# Designing a binder for a TonB C-terminal domain-containing protein

A tryptophan sits on a target helix, near the exposed edge of a β-strand. What should a binder offer such a surface? Our target is a TonB C-terminal domain-containing protein, and our starting point is a 69-residue minibinder. Every structure and binding outcome here is computed, and none has been measured.

Target sequence: MASAGNKRTSRRGWRPLAWLLGLLALGSASVSAQDAPAHWMAYAASVSGELQQRLQQEQDPHAQRLLAWLQEHPDAPAPLVVSVWVAGDGAISKLEFDSLGDAQVDADLRAALQATPLPAAPPKDMRQPLRLGLTLTQ

Starting binder: EPELEFGYDENGYAFIIAYVKGELIVWSFKGDKELIERWKKNKKVRELAWRFVNGEISLKEFLREAEKQ

The two are predicted to dock like this:
């Protein structure tokens, strides 16, 4: 019952994804997702973590206004779901989400998340977009 | 099951990562290595995660039920 990802040939080369994945015996015939390569899943998690950090930047007025607005709107979506397309240089080329109901707040969210390119480029073979559910901690 | 994984980072976030119907989806929440290493080995937690991914329970309900394990 070792981690489900170790001895299987496709899993035994599981590199510890240093900061991303902590990286697991049946009737699993039910609602299973199809496999994705481990490096796609690692990259996706790294993007989620990066964007989470961006929303918590105390020095970013866009993030701060968004968080303040959310405190006044308990009916806002939780988690906040965004779809992200990443260019080969790491830039977020497209960001889509359902409007929060306020154009300025939508703009603040977009500005906070798209401020800078992501630290790493996506795998060339990875399917996009990445669909991310972000948890807003305030 | 290779299509749903748990992960964590050094910044206090944990992740459920799934590949469902051609979409790569990540949900993030507060958590750390100790929590995730325990959950990934727990059959009940993995089943709860699938129910969440399939929309049968909310993230809040998943977290609440998983913490009882």
């Amino acid at each position: 019952m070792a981690s489900a990802g170790n001895k299987r040939t496709s899993r035994r080369g599981w590199r510890p994804l240093a900061w991303l994945l902590g990286l697991l015996a049946l009737g699993s015939a039910s609602v299973s997702a199809q496999d994705a390569p481990a490096h796609w899943m690692a990259y996706a998690a790294s993007v989620s973590g990066e964007l989470q950090q961006r929303l918590q930047q105390e020095q970013d007025p866009h993030a701060q206004r968004l968080l303040a607005w959310l405190q006044e709107h308990p009916d806002a979506p939780a988690p906040l779901v965004v779809s992200v397309w990443v260019a080969g240089d790491g830039a977020i080329s497209k960001l889509e989400f359902d409007s929060l109901g306020d154009a300025q707040v939508d703009a603040d969210l977009r500005a906070a998340l798209q401020a800078t390119p992501l630290p790493a480029a996506p795998p060339k073979d990875m399917r996009q977009p990445l669909r991310l559910g972000l948890t807003l901690t305030q | 099951e290779p299509e749903l994984e748990f992960g964590y980072d050094e910044n206090g976030y944990a992740f459920i990562i799934a590949y469902v119907k051609g979409e790569l989806i990540v949900w993030s929440f507060k958590g750390d290595k100790e929590l995730i290493e325990r959950w990934k080995k727990n059959k009940k937690v993995r089943e709860l995660a699938w129910r969440f991914v399939n929309g049968e329970i909310s993230l809040k309900e998943f977290l609440r039920e998983a913490e009882k394990q």

That tryptophan is the target's Trp40. The binder's third strand pairs with the target's strand at Arg131 and Gly133, while its second strand lays side chains along the target helix from Trp40 to Gln56. Each new design makes substitutions in the best binder so far, which we call the working design.

## The binder's sheet and its paired edge

Binder Gly7 only grazes target Leu21, while binder Tyr13 rests against target Gln52 and hydrogen-bonds to Gln56. Do Gly7Arg and Tyr13Glu together loosen the hold?

Prediction: Yes, the modelled hold is reduced.

Arg7 reaches target Ala42, but Glu13 keeps only a faint contact with Gln52. Losing the aromatic ring may be the cost, though we cannot separate the two substitutions.

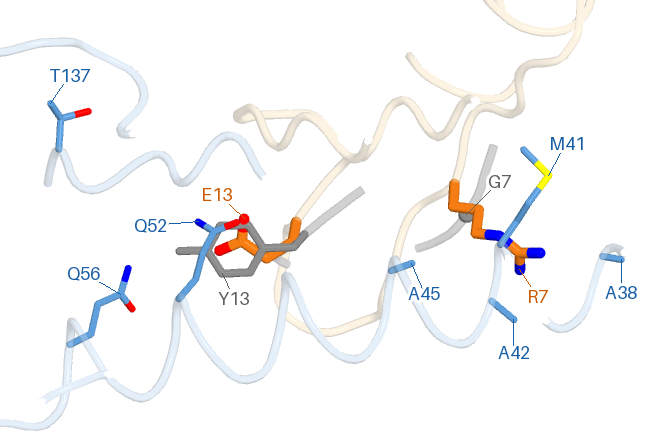
Gly7Arg and Tyr13Glu, with old side chains gray, new ones orange, and target residues including Ala42, Gln52 and Gln56 blue. Dashes in these pictures mark polar contacts in a single prediction; only those that persist from model to model count as bonds in the text.

On the third strand, binder Val26 nestles among target Ala44, Ala45, Ser48 and Leu132, and its backbone bonds to Arg131 and Gly133. Its neighbour Trp27 brushes target Pro79 and Gly133. Is the effect of Val26Pro with Trp27Tyr positive, negative or null?

Prediction: Strongly negative for computed affinity.

No reliable bound arrangement emerges. Proline lacks the amide hydrogen used in strand pairing, which makes it the likelier culprit.

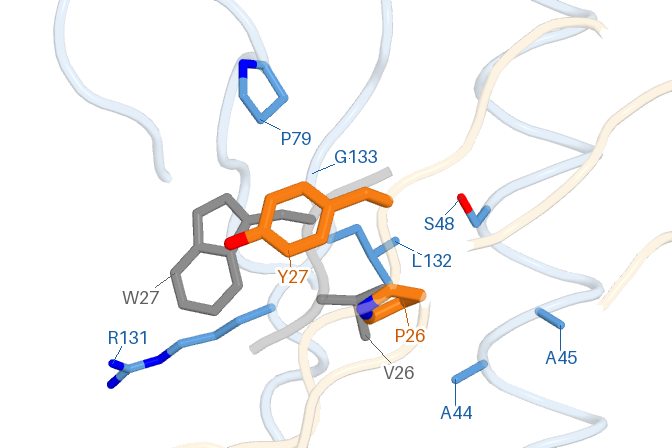
Val26Pro and Trp27Tyr, with target Ala44, Pro79, Arg131 and Gly133.

Now take Val26Pro alone, at that same junction of target helix and strand. Is this a poorer binder than the working design?

Prediction: Yes, it is expected to be far poorer.

Again the binder cannot be placed with confidence. Proline is enough to do the damage, probably by breaking the backbone pairing, so the previous design tells us little about tyrosine.

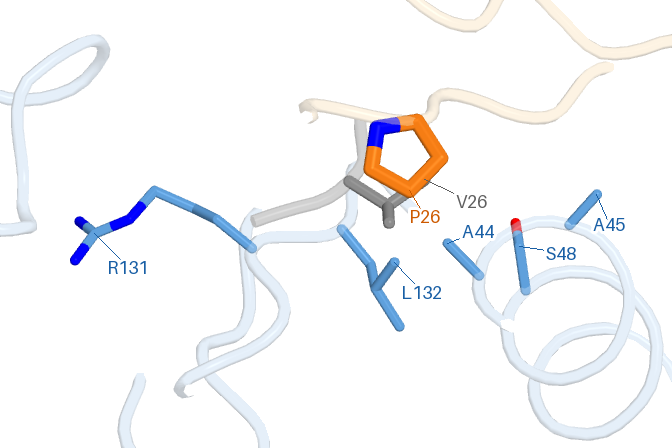
Val26Pro, with target Ala44, Ala45, Ser48, Arg131 and Leu132.

Binder Asp9, on the first strand, lightly touches target Leu20 and Gly49. Suppose I claim that Asp9Leu binds about as well as the working design. True or false?

Prediction: False; its modelled binding is worse.

Leu9 only skims Gly49, and the binder shifts, giving up packing against target Ala45, Met126 and Arg127. Perhaps leucine finds too little surface to bury itself against.

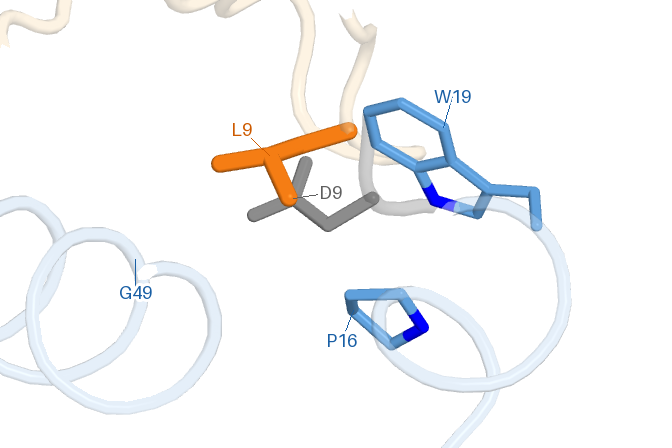
Asp9Leu, with target Pro16, Trp19 and Gly49.

Binder Leu24, on the third strand, fits against target Trp40, Ala44, Met126 and Leu130, with a backbone bond to Arg131. How would you rate Leu24Ala?

Prediction: Very harmful to binding, most likely.

There is no trustworthy complex to inspect. Alanine can still pair its backbone, so the probable cause is that a methyl group cannot fill this hydrophobic pocket. The starting binder remains our working design.

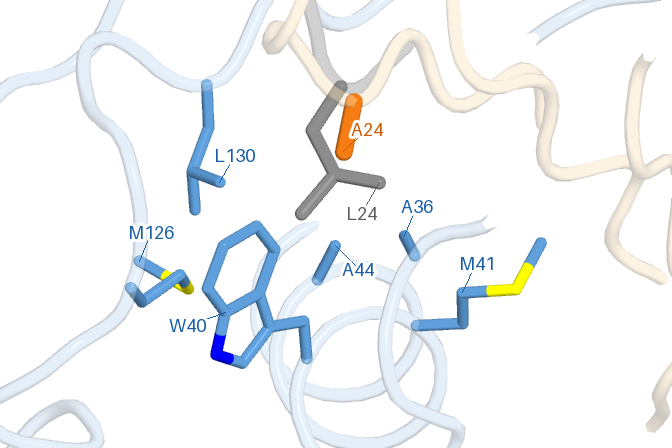
Leu24Ala laid onto the earlier design's pose, with target Trp40, Ala44, Met126 and Leu130.

## Along the target helix

Return to binder Tyr13, on the second strand beside target Gln52 and Gln56. Does Tyr13Trp weaken the hold?

Prediction: No, the computed hold becomes firmer.

Trp13 still lies against Gln52 and now hydrogen-bonds to target Gln53. As the binder resettles, its Ser28 gains a hydrogen bond to target Ser48. The indole plausibly suits these glutamines by offering both a broad face and a hydrogen-bond donor. We carry Tyr13Trp forward.

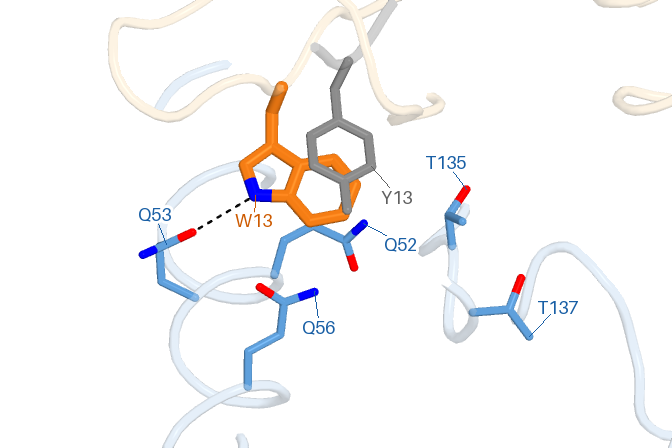
Tyr13Trp, with target Gln52, Gln53 and Gln56.

Further along the second strand, binder Phe15 covers target Ala45, Ser48 and Gly49, while binder Leu24 occupies the pocket by target Trp40. Are Phe15Leu and Leu24Arg together positive, negative or null for affinity?

Prediction: Negative, by a large computed margin.

No convincing placement is found. Arginine would bring charge into a greasy pocket, and leucine would cover less of the helix than phenylalanine. Either could be responsible.

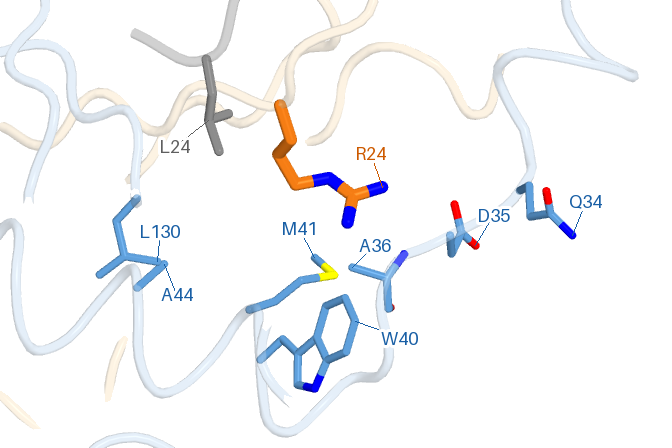
Leu24Arg, with target Trp40, Met41, Ala44 and Leu130.

Binder Ala18, also on the second strand, scarcely meets target Met41. Does Ala18Val make a poorer binder than the working design?

Prediction: No, an equivalent one is expected.

Valine makes no lasting target contact, which may explain the indifference, and we keep alanine. In the shifted complex, binder Trp27 gains packing on target Pro79 and Gly133. The contacts lost with Asp9Leu vanish here too, so those losses alone cannot explain that earlier result.

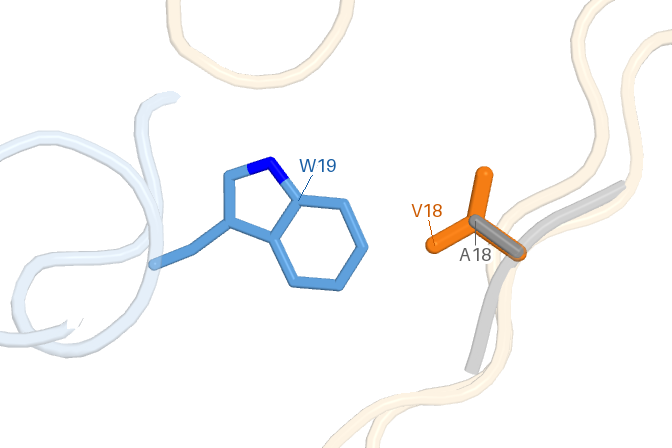
Ala18Val, with the old binder laid onto the new pose and target Trp19 drawn.

Binder Glu23, on the third strand, forms a salt bridge with target Arg131, and binder Phe15 lies over the helix at Ala45, Ser48 and Gly49. Claim: Phe15Arg with Glu23Gly leaves binding about the same. True or false?

Prediction: False; modelled binding is much worse.

The complex becomes too uncertain to read. Glycine removes the salt bridge and may loosen the strand, while arginine seems a poor replacement for a flat, nonpolar ring. We cannot divide the blame.

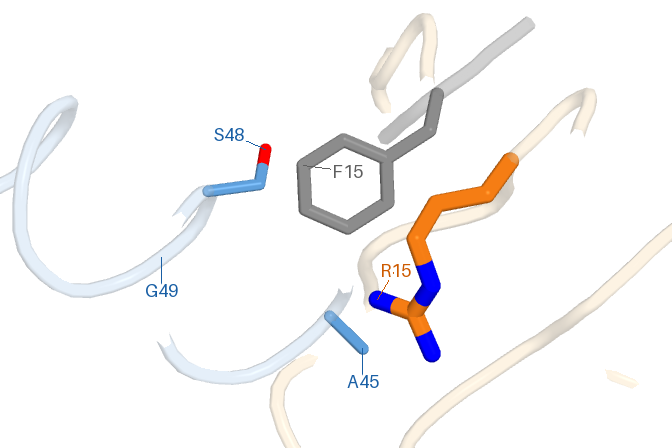
Phe15Arg, with target Ala45, Ser48 and Gly49.

Binder Glu3, on the first strand, sits near another negative charge, target Asp35. What is your rating of Glu3Tyr?

Prediction: Neutral for binding, most likely.

Tyr3 settles against target Met41, and binder Trp27 gains packing. Meanwhile, binder Glu5, Ile17 and Tyr19 lose their packing on target Met41, Ala45 and Trp40, respectively. Gains and losses may cancel, and Glu3 stays.

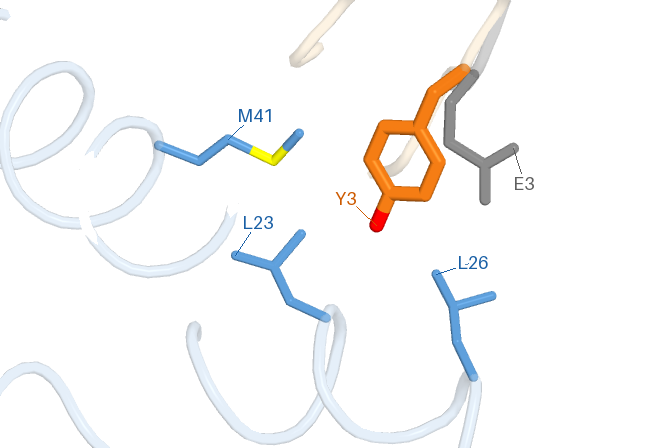
Glu3Tyr, with the old binder laid onto the new pose beside target Leu23, Leu26 and Met41.

Binder Ile17 reaches from the second strand to target Met41 and Ala45. Binder Arg46, in the second helix, has no regular target partner. Does Ile17Leu with Arg46Thr reduce the hold?

Prediction: Yes, a weaker hold is expected.

Leu17 keeps Met41 but loses Ala45, and binder Leu24 slips off target Met126 and Leu130. Isoleucine's β-branched shape may suit this strand better, although an effect of Thr46 on the binder's fold remains possible.

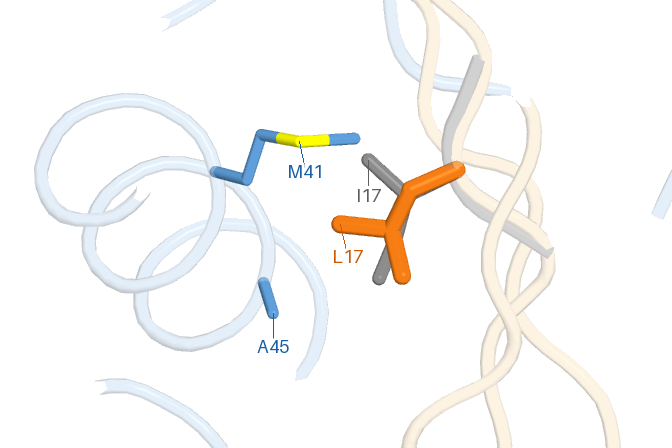
Ile17Leu, with the old binder laid onto the new pose beside target Met41 and Ala45.

## The binder's amino terminus and the strands beyond it

Binder Glu1 grazes target Lys7 and Asp35, and binder Pro2 makes no persistent contact. Is the effect of Glu1Asp with Pro2Glu positive, negative or null?

Prediction: Positive for computed affinity.

Asp1 has no stable partner, and Glu2 merely brushes target Asn6. The shifted binder gains packing on target Pro79 but loses some on Met126, Arg127 and Leu130. These contacts do not explain the improvement. Both substitutions join the working design.

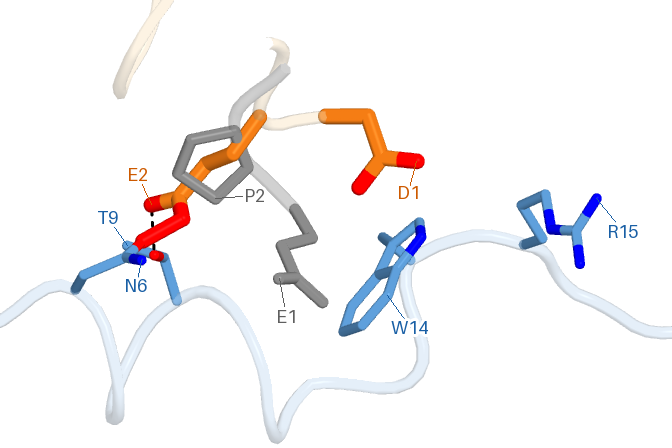
Glu1Asp and Pro2Glu, with the old binder laid onto the new pose near target Asn6, Thr9, Trp14 and Arg15.

Binder Asp1 is thus unengaged, while Phe15 still covers target Ala45, Ser48 and Gly49. Is a design with Asp1Glu and Phe15Tyr a poorer binder?

Prediction: Yes, it is modelled as poorer.

Tyr15 covers the same patch, Glu1 approaches the like charge of target Asp35, and binder Trp13 loses packing it had acquired on target Gln56. Charge repulsion or an awkwardly placed hydroxyl could each contribute.

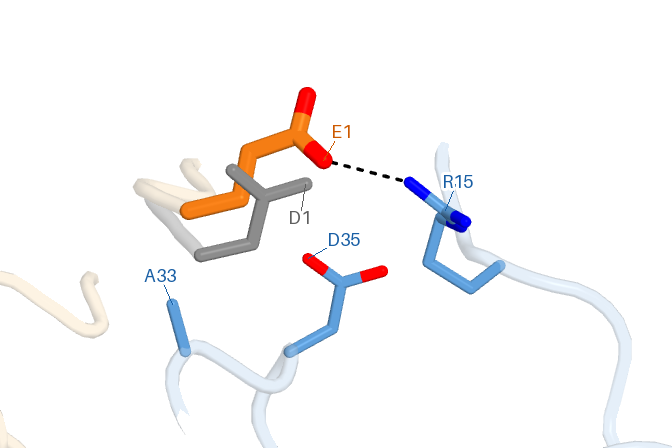
Asp1Glu, with the old binder laid onto the new pose near target Arg15, Ala33 and Asp35.

Binder Ser28, on the third strand, tucks against target Gln52 and hydrogen-bonds, through side chain or backbone, to Gln52, Gly133 and Thr135. True or false: Ser28Tyr and the working design bind about equally?

Prediction: False; the variant is expected to bind far worse.

No dependable binding mode appears. Tyrosine retains a hydroxyl, but probably holds it too far out for these bonds while its ring crowds the site.

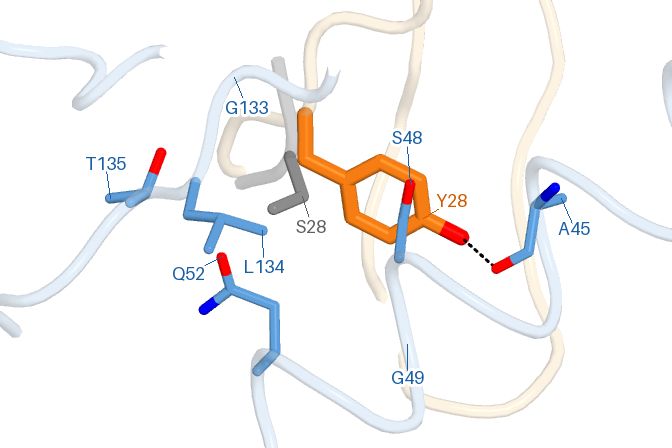
Ser28Tyr, with target Ser48, Gln52, Gly133 and Thr135.

Binder Glu5, on the first strand, leans on target Met41, and binder Trp27 now rests on target Pro79 and Gly133. How do you rate Glu5Asp with Trp27Tyr?

Prediction: Beneficial to binding, most likely.

Tyr27 keeps the same partners, while Asp5 hardly reaches Met41. Binder Asp1 gains a backbone bond to target Gln34, and binder Leu24 trades target Ala44 for Met126 and Leu130. This reseating may account for the gain, though neither substitution can be credited alone. We keep both.

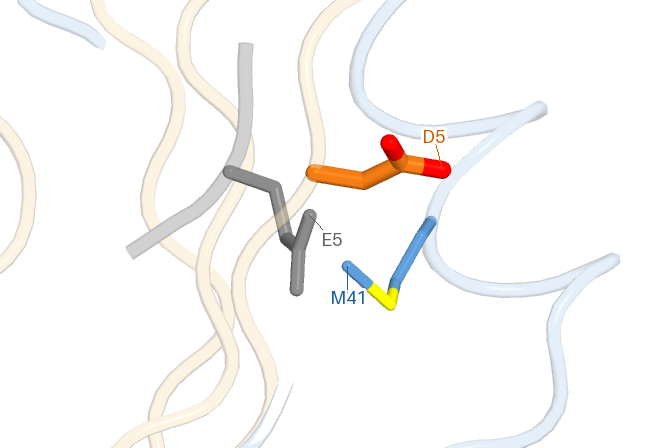
Glu5Asp, with target Met41.

Binder Glu3 now touches target Met41 and remains near Asp35, while binder Ile17 spans target Met41 and Ala45. Do Glu3Phe and Ile17Leu loosen the hold?

Prediction: Yes, the computed hold is greatly reduced.

Phe3 finds target Ala36, Pro37 and Trp40, but Leu17 again lacks Ala45. Binder Asp1 also loses its bond to target Gln34, and binder Asn11 its packing on target Gln53. The new ring may pull the sheet out of position. Both designs containing Leu17 fare worse, yet neither isolates it.

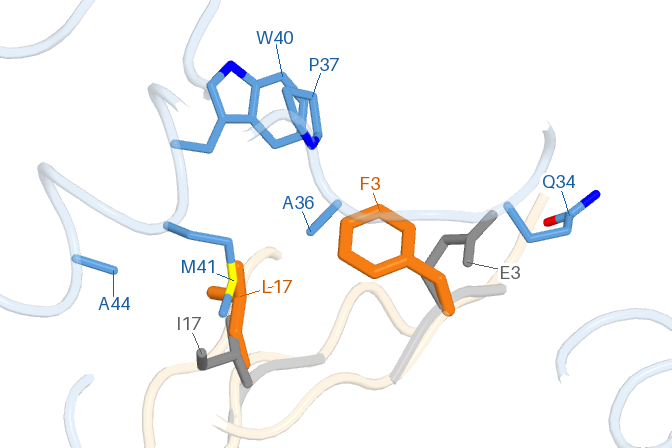
Glu3Phe and Ile17Leu, with the old binder laid onto the new pose near target Ala36, Pro37, Trp40 and Met41.

## The whole interface

The best design carries Glu1Asp, Pro2Glu, Glu5Asp, Tyr13Trp and Trp27Tyr, and is predicted to bind far better than the starting binder.

Final binder: DEELDFGYDENGWAFIIAYVKGELIVYSFKGDKELIERWKKNKKVRELAWRFVNGEISLKEFLREAEKQ

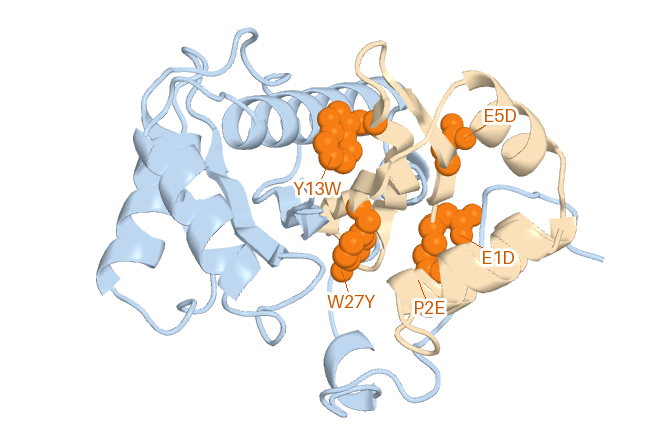
The final complex, with the target pale blue, the binder pale orange, and side chains that differ from the start as orange spheres.

So what does this target want? The predictions favor a binder strand that pairs with target Arg131 and Gly133. Along it, they favor a substantial hydrophobic Leu24 beside target Trp40, a strand-compatible Val26, and a small, hydrogen-bonding Ser28. Binder Glu23 supplies a salt bridge and Tyr27 an aromatic face, though neither position is tested alone.

Against the target helix, the clearest predicted gain is binder Trp13 among the glutamines. Paired substitutions suggest keeping nonpolar Phe15 and β-branched Ile17, and they support the binder's Asp1, Glu2 and Asp5 for less evident reasons.

The predictions argue against proline at binder position 26, a shortened side chain at 24 and bulk at 28. Less directly, they also warn against positive charge at 15 or 24, where the target offers largely nonpolar surface.